# Minibinder mutations against an asterid TIR domain-containing protein

The target is a TIR domain-containing protein from asterids, possibly a single domain of it.

Target sequence: MSVIVFSEDYASSTACLFEVQTILEHCKKSDHFILPVFYDVDPGRVKEQARDLEKKDSSEKTKGRSAALKEVASMAGMVLQNQADG

Starting binder sequence: GPRRVETAIFPKAKTRRVLKALQDLRDGRDVTVTIPLRNGSGEPVLATVYKDRGKIVLMFRFDDDPNPANAVYLTMDRAQAIKMIRLIEAN

Structure prediction before any mutation:
Amino acid sequence: MSVIVFSEDYASSTACLFEVQTILEHCKKSDHFILPVFYDVDPGRVKEQARDLEKKDSSEKTKGRSAALKEVASMAGMVLQNQADG
Amino acid sequence: GPRRVETAIFPKAKTRRVLKALQDLRDGRDVTVTIPLRNGSGEPVLATVYKDRGKIVLMFRFDDDPNPANAVYLTMDRAQAIKMIRLIEAN
Repeated sequence: MSVIVFSEDYASSTACLFEVQTILEHCKKSDHFILPVFYDVDPGRVKEQARDLEKKDSSEKTKGRSAALKEVASMAGMVLQNQADG
Repeated sequence: GPRRVETAIFPKAKTRRVLKALQDLRDGRDVTVTIPLRNGSGEPVLATVYKDRGKIVLMFRFDDDPNPANAVYLTMDRAQAIKMIRLIEAN
């Protein structure tokens, strides 16, 4: 199992985008599932961020990262809220 | 800002360990389990599963960063923990 934590700033991290793409490629080869966790962000917002990346840069590298984000954001996962202000 | 864990890879045996810990906490057993892992970049990370003030917490931190302010805390009520258990059991 691979856990991926998405937050509002996720798409601005090049290292995080590389990790998501790497995990997705490995899971296609090894029967491991991905558990996405959406922390104070919903899957629709992550998909929107993926589309916005592609609008700014139409390179093959960015298309690959956008496709990986959309695929992971479409998986069954957990939507969690920030509970620190209780 | 501070570097935070965003991905964690659980090998099959370690997936069973975290599942068992979550099931024990669901059933009211007060356990604390720490599992050494790697992230998507191959960096050493730690997952800790425990109960805090009636909530079930899955915490991730980098092995080389002892500062608790830099950890990621997935804090769940019982229903959310049951959903996570069911997702793991189904896959």

Every structure and binding effect described here is a computational prediction, not a measurement.

## I9->V, F10->N, V18->L, K55->I

This variant is predicted to bind much more weakly than the start, which remains the running best. In the binder's first strand, the shorter V9 no longer reaches target I23. N10 gives up the phenylalanine's packing against target M1 and V3, along with its backbone hydrogen bond to M1. Removing hydrophobic bulk probably loosens this end of the strand.

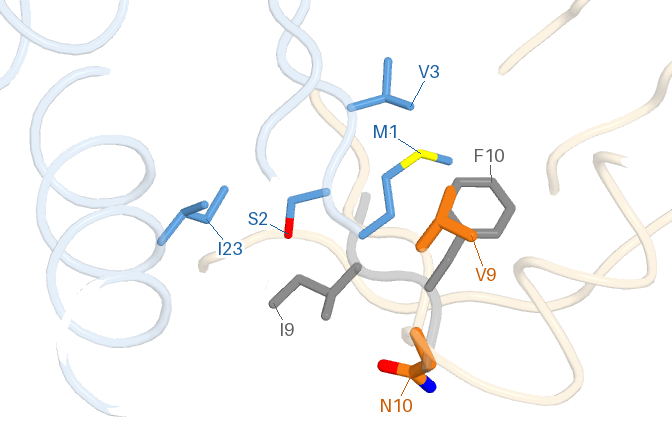
Binder F10->N and I9->V near target M1, V3 and I23, with old side chains gray, new ones orange and target residues blue. Each close-up shows one of several predicted models, with close polar atoms joined by dashes; the text follows the consensus of the predictions, so the two can differ.

## T7->V, F10->R, K12->H, I88->V

Together these mutations are expected to hurt badly. The binder cannot be placed reliably, so its new contacts are unknown. Valine lacks the hydroxyl that binder T7 offers target E19, and arginine brings a charge to where F10 lies against the nonpolar target M1 and V3. Either could contribute.

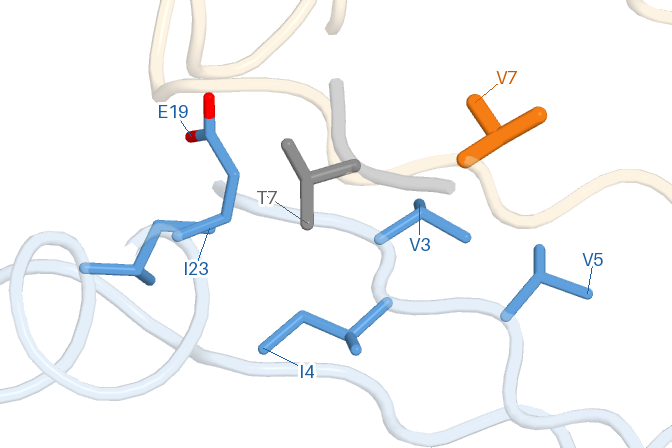
Binder T7->V with target I4, E19 and I23.

## E6->D, A8->E, F10->N

The modelled interaction gets far weaker. Binder positions 6, 8 and 10 lose their backbone hydrogen bonds to target V5, V3 and M1. Binder T7 and I9 pair with V3 and M1 instead, suggesting that the strand slips by a residue. T7 also leaves target E19, which now has the like-charged binder D6 nearby.

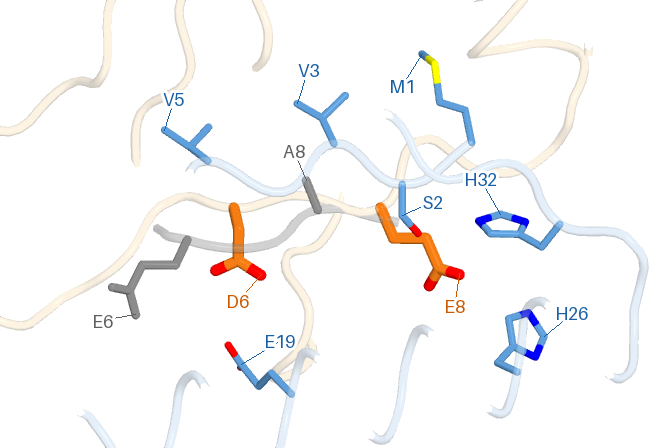
Binder E6->D and A8->E with target M1, V3, V5 and E19.

## E6->I, F10->I, L87->W

This combination is predicted to be very damaging. Binder I6 and I10 keep the backbone pairing, and I6 adds contact with target Y10, but I10 loses target V3. In the binder's second helix, W87 lies toward target M1 and F33, abandoning G77 and M78. Binder K83 also loses its hydrogen bond to G77, so the large ring may displace the helix.

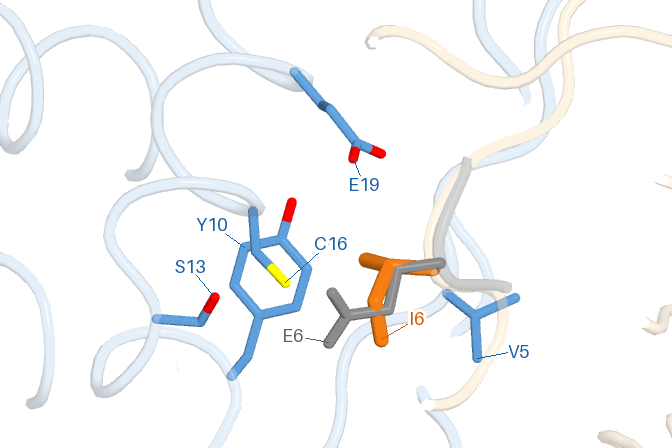
Binder E6->I with target V5, Y10 and C16.

## E6->R, I9->V, K55->L

These mutations are predicted to weaken binding. Binder R6 holds the backbone bond to target V5 but no longer rests against C16. V9 still reaches target I23 this time, and position 55 stays peripheral. Since binder R4 and V5 gain contacts, the interface only partly explains the result.

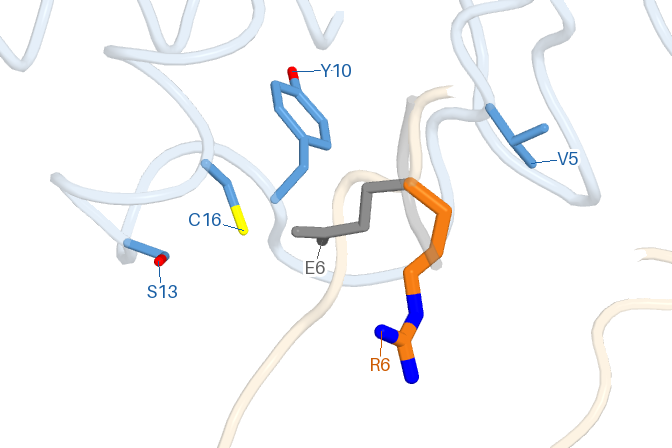
Binder E6->R with target V5, Y10 and C16.

## T7->N, M84->Y, I88->F, N91->M

Much weaker binding is predicted. Binder N7 preserves the hydrogen bond to target E19, while the second helix changes more: Y84 leaves target L35 for V79 and L80, and F88 and M91 move onto L35. Binder M76 loses target L80, and L74 loses target V5. The larger side chains may crowd this hydrophobic surface.

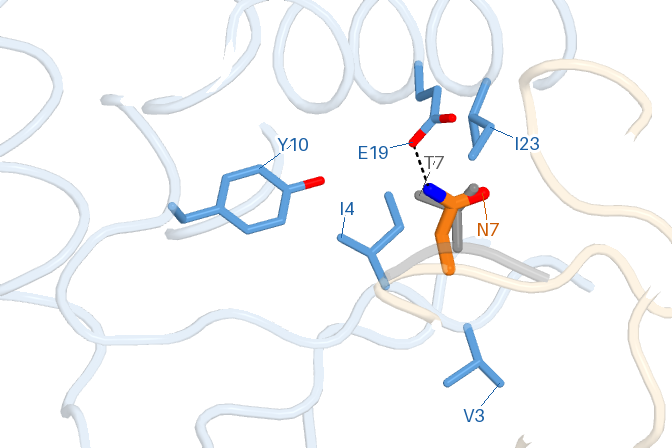
Binder T7->N with target I4, E19 and I23.

## E6->H, I9->F, G40->A

This variant is predicted to bind more tightly and becomes the running best, carrying all three mutations forward. Binder H6 retains its hold on target V5 and C16 and adds Y10. F9 trades target I23 for H32, while the new methyl group of loop residue A40 settles against target E19 and I23. Fuller packing beside the paired strands plausibly helps, though no mutation can be credited alone.

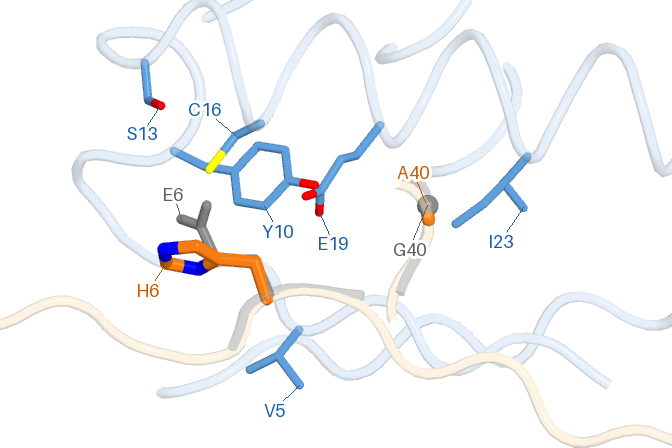
Binder E6->H and G40->A with target Y10, C16, E19 and I23.

## H6->V, L74->Y, Q80->L, I88->L

Against the new running best, the modelled interaction gets much weaker. No dependable bound arrangement emerges. Before mutation, binder L74 sits among target V5, V37, Y39 and L80, where a longer, polar-tipped tyrosine might fit poorly. Valine may also fail to replace binder H6 against target Y10 and C16.

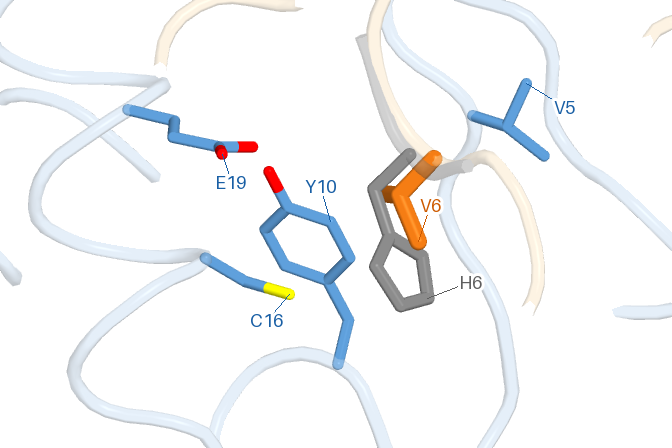
Binder H6->V with target V5, Y10 and C16.

## T7->Y, F60->M, Y73->V, L87->N

These changes are expected to hurt severely. Binder Y7 hydrogen-bonds to target S2 instead of E19, and binder S41 loses its own bond to E19. M60 only grazes target V3, while the polar N87 keeps target L35 but releases G77 and M78. Losses in both polar and hydrophobic contacts probably add up.

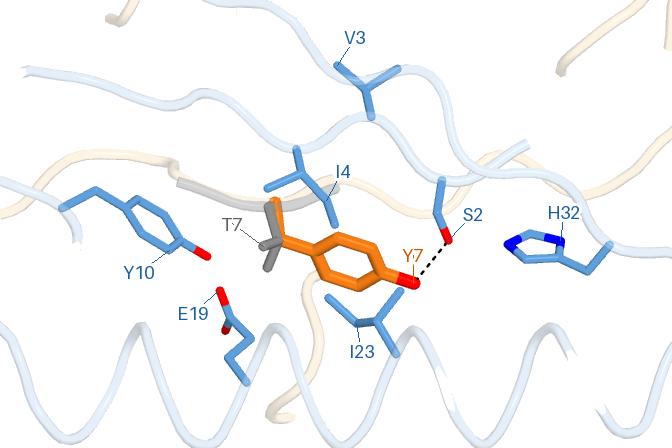
Binder T7->Y with target S2, E19 and I23.

## F9->I, F10->W, E43->R, I88->K

The variant is predicted to bind more weakly. Binder R43 removes a like-charge pairing with target E19, but I9 has little hold on target H32, W10 loses target V3, and K88 shifts from target M1 to F33. Any electrostatic relief appears to be outweighed by poorer packing.

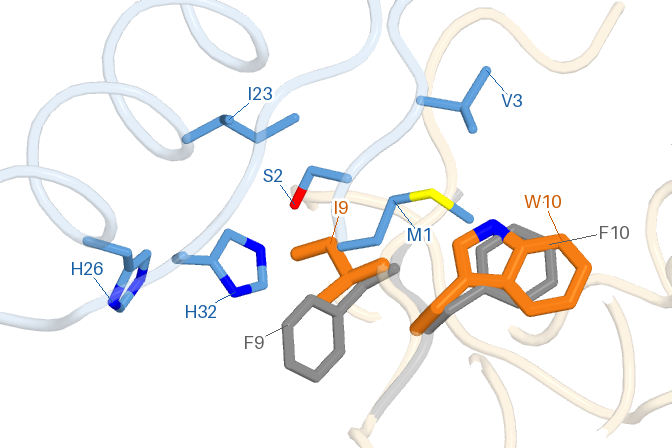
Binder F10->W and F9->I with target M1, V3 and H32.

## F10->Y, E43->H, M84->N

This set is predicted to be damaging. Even tyrosine, which adds only a hydroxyl to binder F10, loses target V3. The small, polar N84 loses target L35, and the binder's M76, Q80 and K83 shed contacts with target L80 or G77. Removing the acid at position 43 again seems insufficient to compensate.

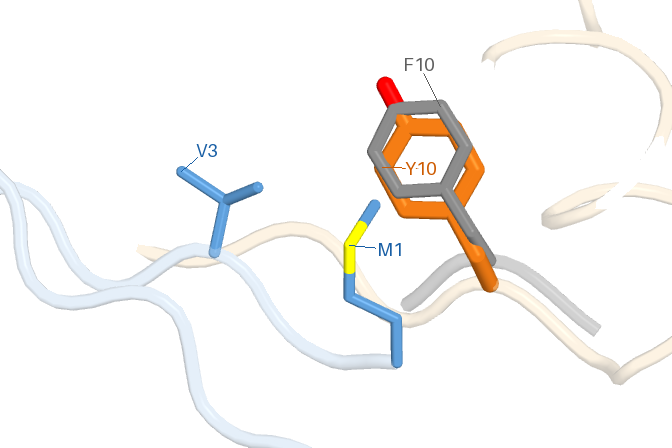
Binder F10->Y with target M1 and V3.

## F10->R, T15->S, M76->I, N91->T

These mutations are predicted to weaken binding greatly. The complex is too uncertain for contacts to be read. In the running best, binder F10 and T15 both lie against target M1, so a charged residue and a smaller one may strip away its nonpolar cover.

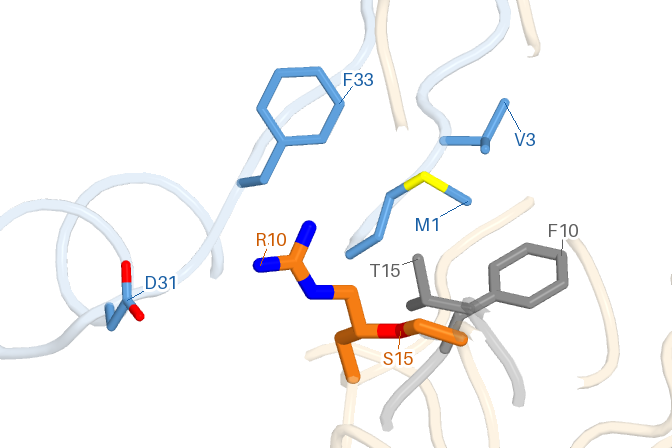
Binder F10->R and T15->S with target M1, V3 and F33.

## H6->R, A40->K, M76->I

The modelled interaction weakens sharply. Binder R6 keeps its backbone bond but loses target Y10 and C16, while I76 still meets target L80. K40 lies along target E19, T22 and I23 without an evident salt bridge. Binder S41 loses its bond to E19 and F60 loses target V3, perhaps because the long side chains disturb the fit.

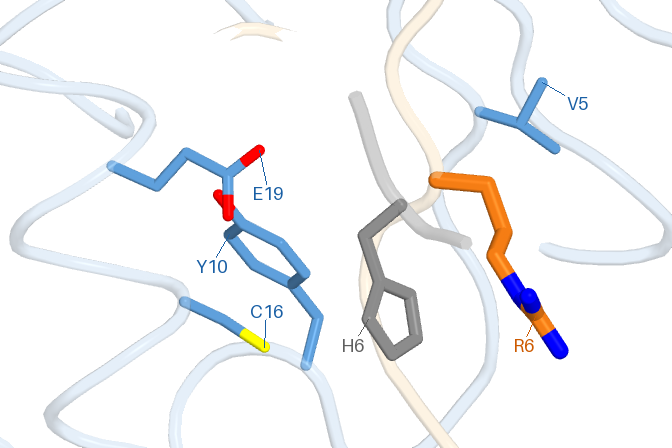
Binder H6->R with target V5, Y10 and C16.

## T7->N, E43->Q, M59->E, T75->I

This combination is predicted to strengthen binding, and all four mutations pass into the running best. Binder N7 keeps the hydrogen bond to target E19, and Q43 removes a negative charge beside that same glutamate. I75 gains a backbone-mediated hydrogen bond with target Q83 and touches G86, whereas E59 makes no lasting target contact.

Reduced repulsion and the new contacts at position 75 are plausible causes, but neither is isolated. The presence of T7->N here suggests that the helix mutations lie behind its earlier poor showing.

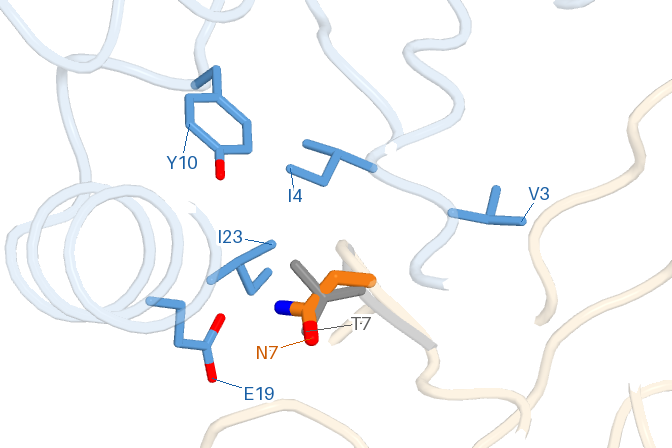
Binder T7->N with target I4, Y10, E19 and I23.

## F10->L, T15->F, L74->I, N91->H

Relative to the updated running best, these changes are expected to hurt. Binder L10 loses target V3, I74 loses its packing against target Y39, and M76 leaves target L80. Gains elsewhere, including binder F15 against target F33, apparently do not compensate. Shape seems to matter as well as hydrophobicity.

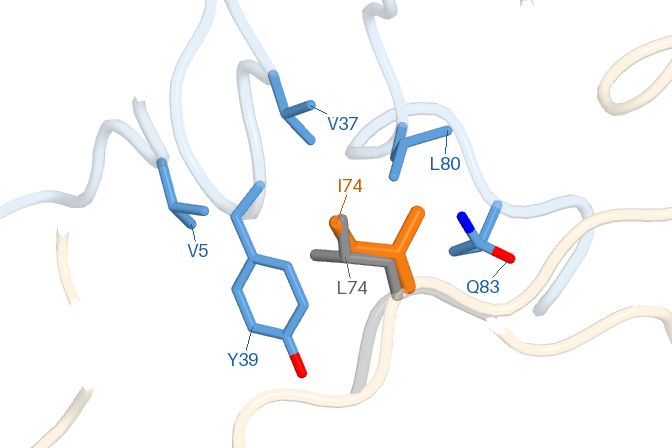
Binder L74->I with target V37, Y39 and L80.

## V72->L, Q80->V, K83->R, M84->L

Weaker binding is predicted for this variant. Binder L72 moves from target Y39 to V5, and V80 stays marginal. R83 preserves the lysine's charge but neither its hydrogen bond to the target G77 backbone nor its contact with M78. Binder L84 loses target L35, possibly because leucine lacks methionine's flexible reach.

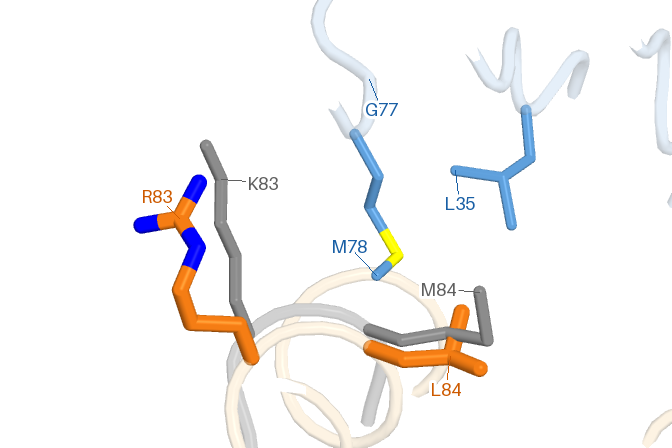
Binder M84->L and K83->R with target L35, G77 and M78.

## V72->A, I75->M, Q80->R

The modelled interaction gets weaker. Binder A72 no longer reaches target Y39, and M75 gives up target Q83 and G86. R80 gains contact with target M78 and L80, and binder L74 regains target V5, but these additions seem not to cover the losses.

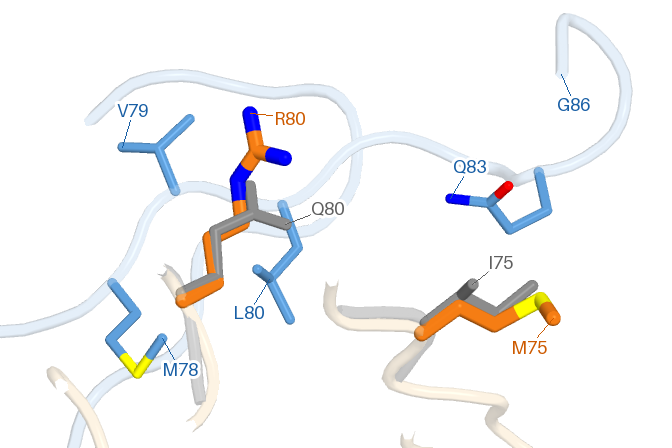
Binder Q80->R and I75->M with target M78, L80, Q83 and G86.

## Final design: E6->H, T7->N, I9->F, G40->A, E43->Q, M59->E, T75->I

The overall best carries these seven mutations. It is predicted to bind far more tightly than the start, with a confidently modelled interface.

Final binder sequence: GPRRVHNAFFPKAKTRRVLKALQDLRDGRDVTVTIPLRNASGQPVLATVYKDRGKIVLEFRFDDDPNPANAVYLIMDRAQAIKMIRLIEAN

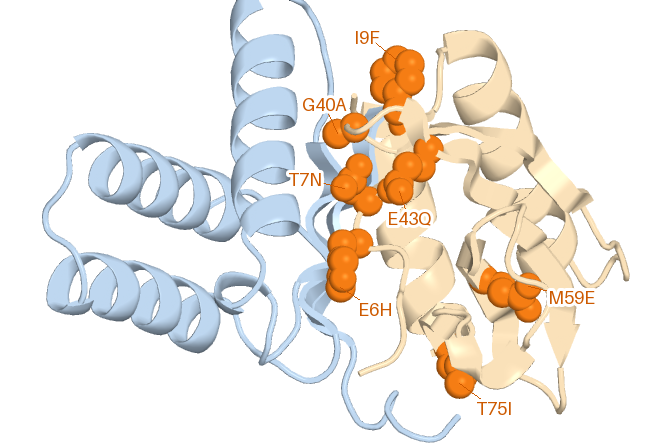
The final complex, with the target pale blue, the binder pale orange and side chains that differ from the start as orange spheres.

## What the predictions favor

The predictions favor a binder strand whose positions 6, 8 and 10 pair with the backbone of target V5, V3 and M1. Histidine suits position 6, alanine 8, and phenylalanine 9 and 10. Every variant replacing F10 fares worse, although each also carries other mutations.

Around target E19 and I23, they favor compact, neutral binder residues: asparagine or threonine at 7 and serine at 41 for hydrogen bonds, and alanine at 40 for packing. Glutamine at 43 avoids a like charge nearby.

Along the binder's fifth strand, the preferred side chains are aliphatic: V72 against target Y39, L74 against V37, Y39 and L80, and I75 beside Q83 and G86. From the second helix, binder M84 and L87 cover target L35 and M78, while K83 bonds to target G77.

Changes to avoid, judging from variants with several mutations each, include arginine at binder position 6, glutamate at 8, replacement of F10, and polar or bulky aromatic residues at 84 and 87.